Biochemist: Which surface does this 65-residue minibinder cover on its target, single-stranded DNA-binding protein?

The target sequence is: MINNVVLVGRLTRDPELRYTPSNVAVATFSLAVNRNFKNQAGDREADFISCIMWRQQAENFANWLKKGALVGITGRIQTRSYDNQQGQRVYVTEVVAESFQTLEKKDNSANQSSMENQMPPSFGASDPMDIPDDDLPF

The starting binder is: SNYMTPRELAEIFVILYQFMVREHPAVSKEDIQKMMEDEFAREAVRYGLSPEETIAIFEELIANQ

Modelled complex:
Amino acid sequence: MINNVVLVGRLTRDPELRYTPSNVAVATFSLAVNRNFKNQAGDREADFISCIMWRQQAENFANWLKKGALVGITGRIQTRSYDNQQGQRVYVTEVVAESFQTLEKKDNSANQSSMENQMPPSFGASDPMDIPDDDLPF
Amino acid sequence: SNYMTPRELAEIFVILYQFMVREHPAVSKEDIQKMMEDEFAREAVRYGLSPEETIAIFEELIANQ
């Protein structure tokens, strides 16, 4: 059956890179993935996703990325459950990451705004931030 | 080059198990192991390996810690 997940998020810490006795690289990391809505206080909450990766990509991942890095990963989700001490069913989820791409945020990609966007976002003279703008079409 | 032996995979499983123990301090190591062995067996099958042999090696490795 289909099991494929795509996540975009920021590393909450530097990835941990370890090597097995047989010299296989294993990376473990956690992504903060923002939800697409704000709570009543106006803050975006995040989901924290435990991720694992091994072999060559794990070494590359840990060499290229540090805490706070924006990264896209693809992989498969694994979920399990156990009953806790209160008898409640608890689900534990992790992602086996199979590939990654570093994502650089174009904070001041002004060439798009210089294409006659007559209104810098911070000037706010038009309607509110109705942001259907996709600054980086792919 | 994509070849994986049961020992190599079991060694990866040890690292994953240790990571999950650390990430879930409210869960006993015994429960974490039980939960993860079902997934480890499926992973062994993905590599065309015997899940029984691979899990046995994993259990030996964590018992020697």
């Amino acid at each position: 059956m289909i099991n494929n997940v795509v996540l975009v998020g920021r590393l909450t810490r530097d990835p941990e890179l370890r090597y097995t006795p047989s010299n296989v690289a294993v990376a473990t990391f956690s992504l903060a993935v923002n939800r697409n809505f704000k709570n009543q206080a106006g803050d975006r909450e995040a989901d924290f996703i435990s991720c694992i990766m091994w072999r060559q990509q794990a070494e590359n991942f840990a060499n290229w990325l540090k805490k706070g890095a924006l990264v896209g990963i693809t992989g498969r989700i694994q979920t399990r459950s156990y009953d806790n001490q209160q008898g409640q069913r608890v689900y534990v989820t992790e992602v086996v990451a199979e590939s990654f791409q570093t994502l650089e945020k174009k904070d001041n990609s002004a060439n798009q705004s210089s294409m006659e966007n007559q209104m810098p976002p911070s000037f706010g003279a038009s309607d509110p931030m109705d942001i259907p703008d996709d600054d980086l079409p792919f | 080059s994509n070849y994986m032996t049961p020992r190599e995979l079991a060694e990866i499983f040890v690292i994953l198990y240790q990571f999950m123990v650390r990430e879930h301090p409210a869960v006993s190591k015994e429960d974490i192991q039980k939960m993860m062995e079902d997934e480890f067996a499926r992973e062994a099958v993905r590599y065309g390996l015997s899940p029984e042999e691979t899990i046995a090696i994993f259990e030996e490795l964590i018992a020697n810690q």

Structural biologist: It lays two helices across a face built mostly of β-strands. There the target exposes hydrophobic side chains, including Val26, Ile52 and Trp54, among charged ones such as Glu16, Arg18, Arg76 and Glu94. All structures and outcomes here are computed, with no experiment behind them.

Biochemist: Taking that binder as the baseline, what does Tyr3→Glu + Leu16→Phe do?

Structural biologist: It scores far above the start and becomes the baseline. Binder position 3, in a loop, keeps its backbone hydrogen bond to target Arg55. On the first helix, Leu16 rests against target Ile52, whereas Phe16 reaches Glu94 as well. Binder Tyr47 also settles against target Trp54, though Met4 and Phe19 each give up a contact. The larger ring plausibly covers the sheet better, but the two mutations share the credit.

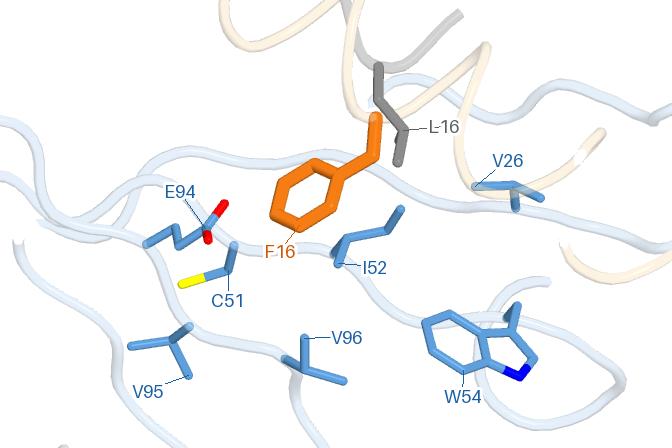
Leu16→Phe, with the old side chain gray, the new one orange and target residues, including Ile52, Glu94 and Val96, blue. The close-ups each come from a single predicted structure, whose polar contacts are dashed; some don't hold up in repeat predictions, and the text doesn't count them.

Biochemist: With both carried forward, what about Glu39→Arg?

Structural biologist: Predicted affinity rises, and Arg39 joins the baseline. On the binder's second helix, Glu39 puts a negative charge beside target Glu94. Arginine makes a salt bridge there instead, hydrogen-bonds to the backbone of target Arg76 and lies along Gln78 and Val96. Those gains apparently outweigh being near the positive charge of Arg76.

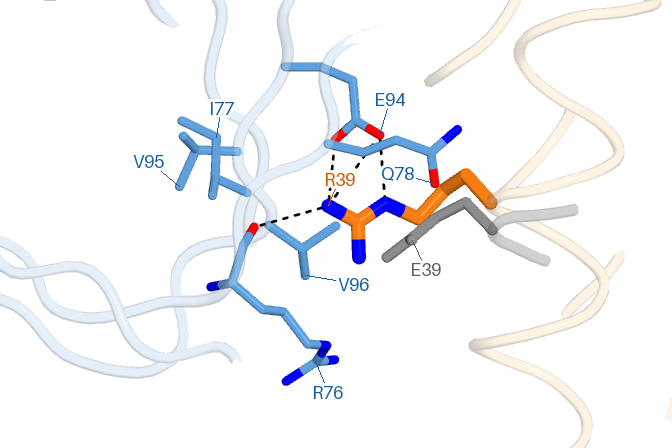
Glu39→Arg beside target Arg76, Gln78, Glu94 and Val96.

Biochemist: How does Glu3→Asn + Phe19→Pro compare with that baseline?

Structural biologist: It ranks far lower, and the binder cannot be placed reliably. In the baseline, its Phe19 covers target Thr28, Phe29 and Ser50, while Glu3 holds Arg55 through the backbone. Proline removes the aromatic ring and probably disrupts the first helix, although this step cannot separate the two mutations.

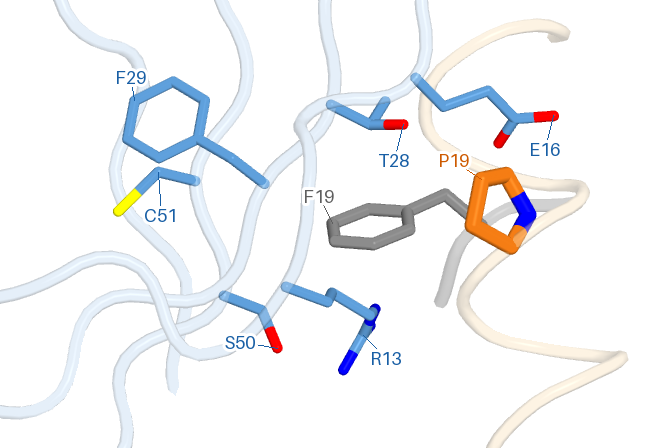
Phe19→Pro, laid onto the baseline pose, near target Thr28, Phe29 and Ser50.

Biochemist: What happens with Phe16→His?

Structural biologist: The calculation strongly disfavors it. In the baseline, binder Phe16 touches target Ile52, Glu94 and Val96. Histidine keeps Ile52 and hydrogen-bonds to Glu94 but loses Val96, and binder Arg39 loses its bond to the target backbone. I infer that a polar contact here does not repay the loss of hydrophobic coverage.

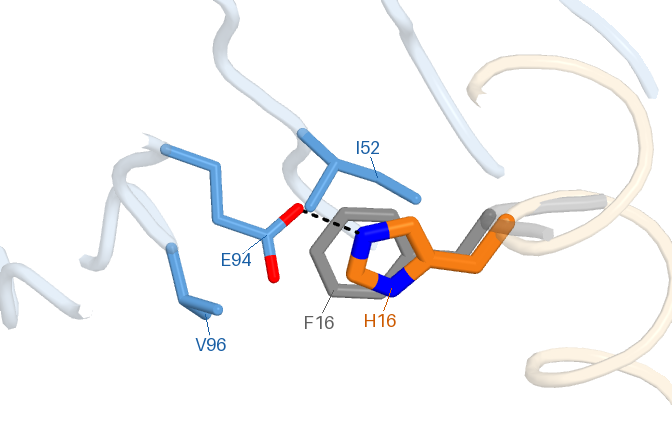
Phe16→His with target Ile52, Glu94 and Val96.

Biochemist: And Ile15→Ala + Phe19→Val?

Structural biologist: That scores far below the baseline, with no dependable model of the complex. Binder Ile15 normally sits against target Arg18, Thr20 and Val26, a helical turn from where Phe19 meets the sheet. Shrinking both probably strips too much surface from the first helix, though their individual costs are unknown.

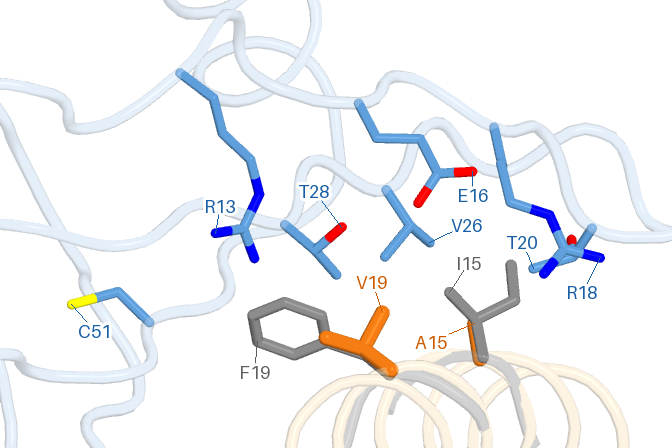
Ile15→Ala + Phe19→Val, laid onto the baseline pose, near target Arg18, Thr20, Val26 and Thr28.

Biochemist: Where does Phe16→His + Met35→Val land?

Structural biologist: It ranks lower than the baseline. His16 again loses target Val96 and hydrogen-bonds to Glu94. On the binder's second helix, Val35 keeps methionine's contacts with target Arg80 and Val92 but lacks its backbone hydrogen bond to Gln78. The drop is smaller than with His16 alone, so valine may soften it, but the contacts don't show how.

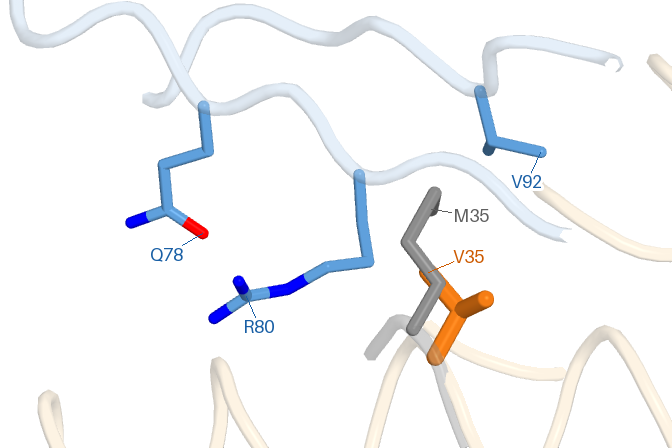
Met35→Val beside target Gln78, Arg80 and Val92.

Biochemist: What comes of Ser1→Tyr + Phe16→Tyr?

Structural biologist: Predicted affinity falls sharply. At the binder's tip, Ser1 has a backbone hydrogen bond to target Arg55, while Tyr1 finds no lasting partner. Tyr16 retains target Ile52 and Val96 and hydrogen-bonds to Glu94, which looks harmless. Burying its hydroxyl may be costly, or the change at the tip may matter; the contacts leave that open.

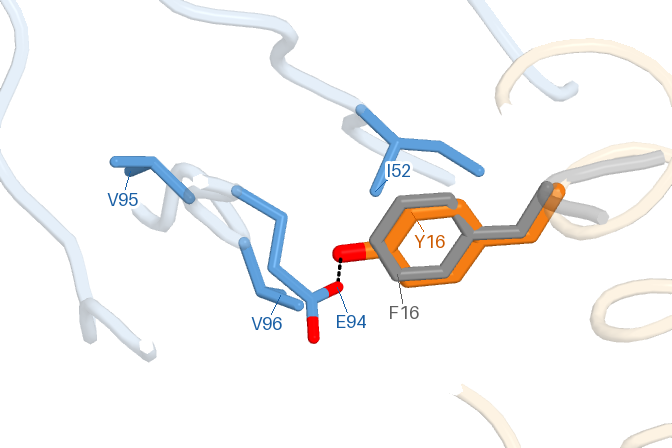
Phe16→Tyr with target Ile52, Glu94 and Val96.

Biochemist: How about Ile15→Arg + Tyr47→Gln?

Structural biologist: The pair is heavily disfavored, and the prediction settles on no clear arrangement. Arginine puts a positive charge where binder Ile15 meets target Arg18 and Val26. Glutamine removes the binder's Tyr47 ring, which leans on target Trp54 and hydrogen-bonds to it. Either change could be responsible.

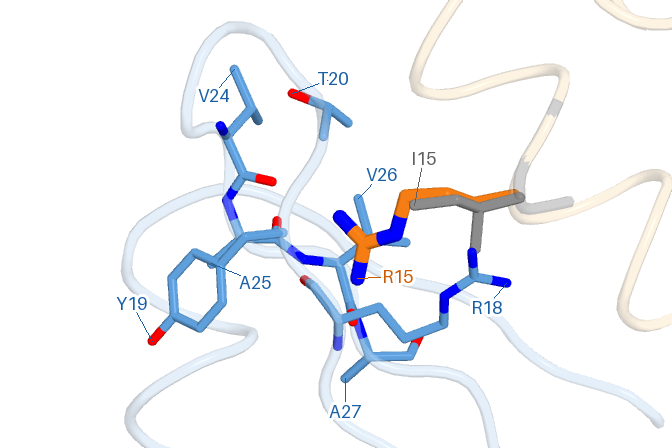
Ile15→Arg, laid onto the baseline pose, near target Arg18, Thr20 and Val26.

Biochemist: What does Arg39→Asp give?

Structural biologist: It scores below the baseline. The salt bridge to target Glu94 gives way to like charges side by side, and the short aspartate no longer reaches target Arg76, Gln78 or Val96. Both acidic residues at binder position 39 thus trail arginine, suggesting that charge, reach or both matter here.

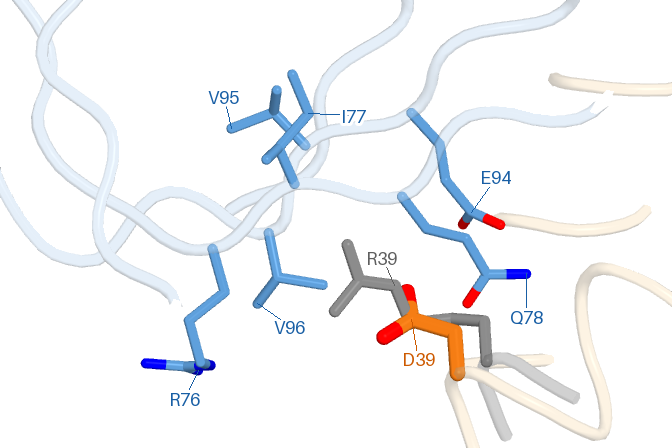
Arg39→Asp beside target Arg76, Gln78, Glu94 and Val96.

Biochemist: And the step with Phe16→Lys + Arg46→Met?

Structural biologist: It ranks far lower, without a trustworthy placement of the binder. Lysine brings a charge to where Phe16 covers target Ile52 and Val96, and methionine cannot keep the salt bridge from binder Arg46 to target Glu98. Both are plausible costs, even with target Glu94 nearby as a possible partner for lysine.

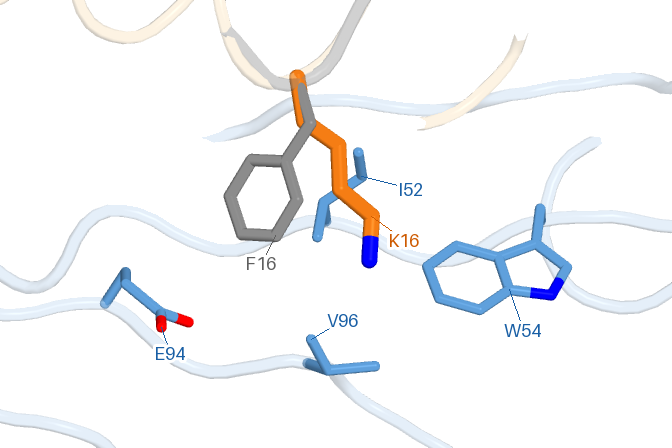
Phe16→Lys, laid onto the baseline pose, near target Ile52, Trp54, Glu94 and Val96.

Biochemist: What is the effect of Arg22→Glu + Ile32→Val?

Structural biologist: It scores about level with the baseline, which stays as it is. Binder Arg22 forms a salt bridge with target Glu16 but also lies near the positive Arg18. Glutamate escapes that repulsion only to face Glu16. Binder Val32 loses isoleucine's faint touch on target Val92, and binder Asp38 gains a hydrogen bond to target Gln78. The salt bridge seems dispensable, unless these changes offset one another.

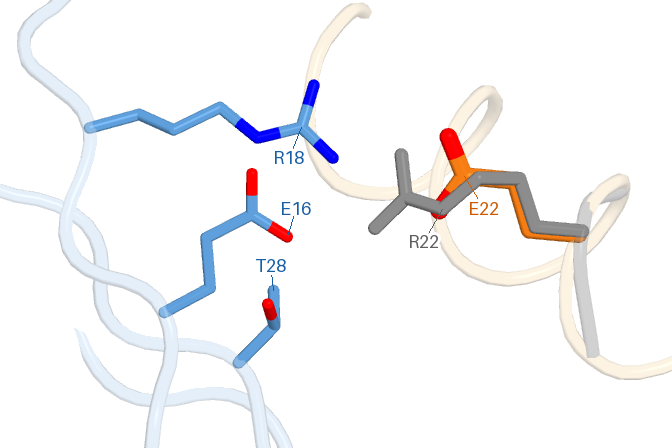
Arg22→Glu with target Glu16, Arg18 and Thr28.

Biochemist: How does Phe16→Met fare?

Structural biologist: Predicted affinity falls. Methionine keeps target Ile52 and picks up Trp54, but gives up Glu94 and Val96. The penalty is milder than for histidine alone, which fits a site that prefers a nonpolar side chain and is better filled by a flat ring than by a flexible chain.

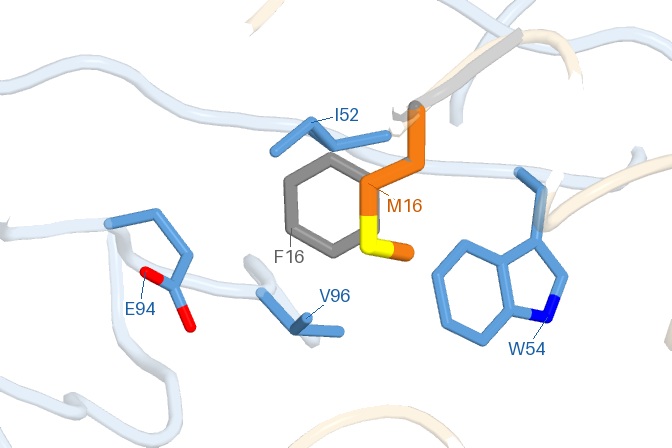
Phe16→Met among target Ile52, Trp54, Glu94 and Val96.

Biochemist: What about Glu11→Pro + Phe16→Lys?

Structural biologist: That scores far below the baseline, and the binder's position becomes uncertain. Its Glu11 normally lies against target Thr20 and Pro21 and hydrogen-bonds to Ser22. Proline would forfeit those bonds and may strain the helix, while lysine again replaces the nonpolar ring. The step cannot tell us what Glu11 is worth alone.

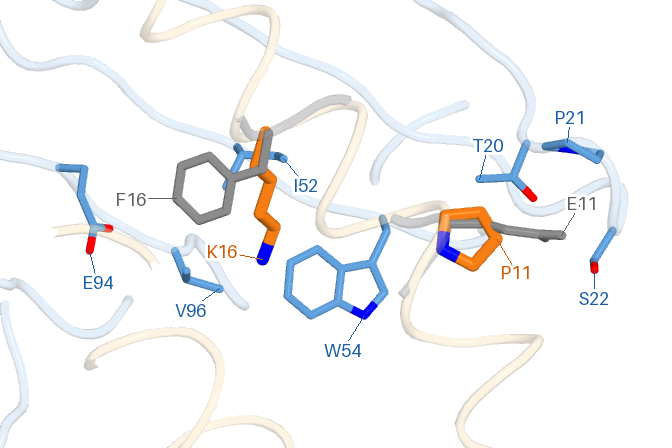
Glu11→Pro + Phe16→Lys, laid onto the baseline pose, near target Thr20, Pro21, Ser22, Ile52 and Val96.

Biochemist: And Glu8→Phe?

Structural biologist: The calculation disfavors it by a wide margin. Glu8, on the binder's first helix, only grazes target Ser22 and Arg55, and phenylalanine makes no persistent contact. Yet the binder shifts: its Glu3 and Met4 leave target Arg55, and its Phe16 leaves Val96. The local contacts don't explain the shift, but a residue at the margin can evidently affect the whole modelled fit.

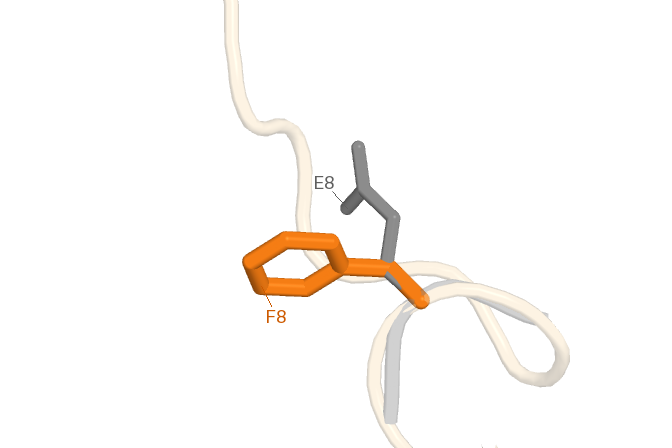
Glu8→Phe, with the baseline binder laid onto the variant's pose and no target residue close enough to draw.

Biochemist: What does Ile32→Val do by itself?

Structural biologist: Predicted affinity is essentially unchanged, and the baseline keeps isoleucine. Trimming this second-helix side chain removes only a glancing contact with target Val92, which appears to contribute little.

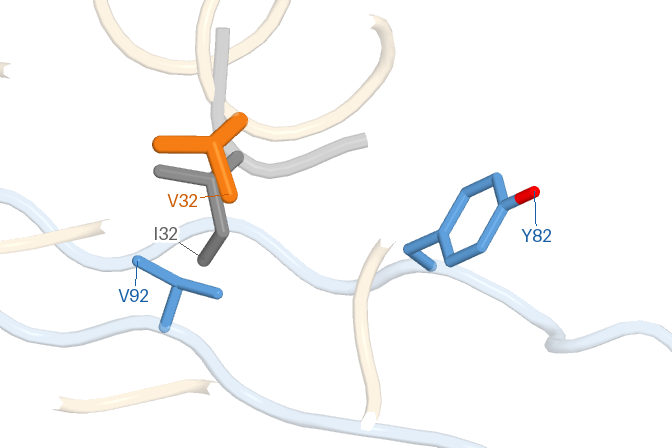
Ile32→Val near target Tyr82 and Val92.

Biochemist: Where does Asp38→Leu rank?

Structural biologist: About even with the baseline, so it isn't carried forward. Binder Asp38 rests against target Arg80 and forms a salt bridge with it; leucine keeps the contact without the charge. Perhaps the bridge adds little in competition with water, or nonpolar contact makes up for it.

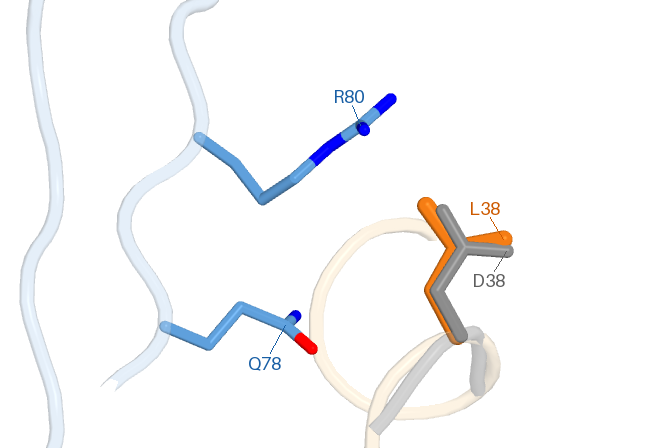
Asp38→Leu beside target Gln78 and Arg80.

Biochemist: What happens with Arg39→Thr + Arg46→Tyr?

Structural biologist: It ranks lower. Binder Thr39 hydrogen-bonds to target Glu94 but lacks arginine's reach to Arg76, Gln78 and Val96. Binder Tyr46 stays against target Arg76 and hydrogen-bonds to Glu98. At each position a salt bridge becomes a neutral side chain's hydrogen bond, which may explain the decline, though neither mutation is isolated.

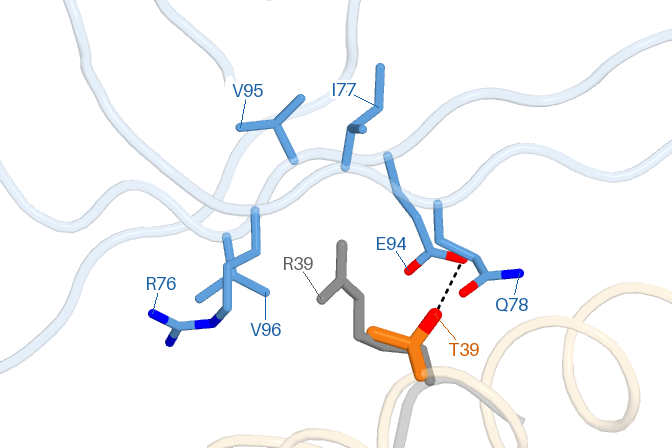
Arg39→Thr with target Arg76, Gln78, Glu94 and Val96.

Biochemist: How does Phe19→Glu compare?

Structural biologist: Predicted affinity falls steeply, and no convincing complex emerges. The ring over target Thr28, Phe29 and Ser50 is replaced by a carboxylate, which is presumably costly to shield from water. This single mutation shows that the prediction depends on binder position 19 itself.

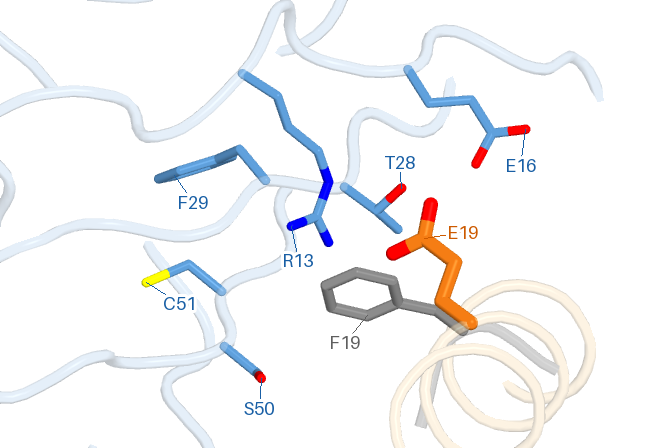
Phe19→Glu, laid onto the baseline pose, near target Glu16, Thr28, Phe29 and Ser50.

Biochemist: And Phe19→Asn?

Structural biologist: It too scores far below the baseline, with the binder's placement unresolved. Asparagine is neutral, so charge alone cannot account for the losses at this position. The likelier common cause is removal of the broad nonpolar ring from the target's Thr28, Phe29 and Ser50.

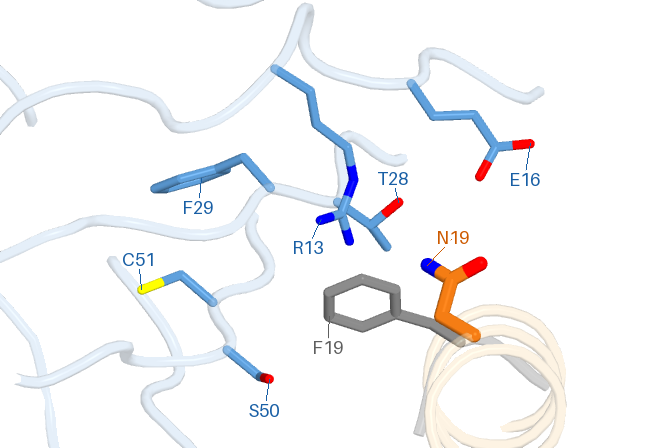
Phe19→Asn, laid onto the baseline pose, near target Thr28, Phe29 and Ser50.

Biochemist: Which design ranks highest overall?

Structural biologist: The one carrying Tyr3→Glu + Leu16→Phe + Glu39→Arg. It scores far above the start, and its interface is predicted with confidence.

Its sequence is: SNEMTPRELAEIFVIFYQFMVREHPAVSKEDIQKMMEDRFAREAVRYGLSPEETIAIFEELIANQ

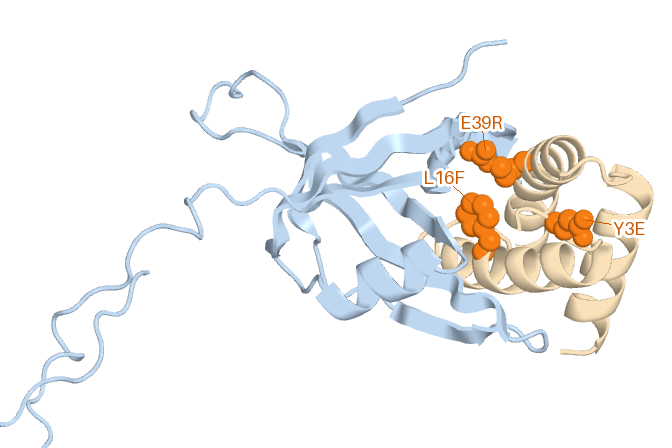
The whole final complex, with the target pale blue, the binder pale orange and the side chains from Tyr3→Glu + Leu16→Phe + Glu39→Arg as orange spheres.

Biochemist: So what does this target want from a binder?

Structural biologist: The predictions favor two nonpolar aromatic rings on the binder's first helix: Phe16 over target Ile52, Glu94 and Val96, and Phe19 over target Thr28, Phe29 and Ser50. On the second helix they favor a long, positive side chain, Arg39, which pairs with target Glu94 and reaches the backbone of Arg76. The binder's hydrogen-bonding Glu11, hydrophobic Ile15, charged Arg46 and aromatic Tyr47 look worth keeping, though the evidence comes only from paired mutations. Binder positions 22, 32 and 38 tolerate the substitutions tried, even when a salt bridge is lost.

The calculation argues against polar or charged residues at binder positions 16 and 19, acidic ones at 39, phenylalanine at 8 and probably proline within the first helix. In these models, a new hydrogen bond to target Glu94 is no substitute for covering the sheet beside it with a nonpolar ring.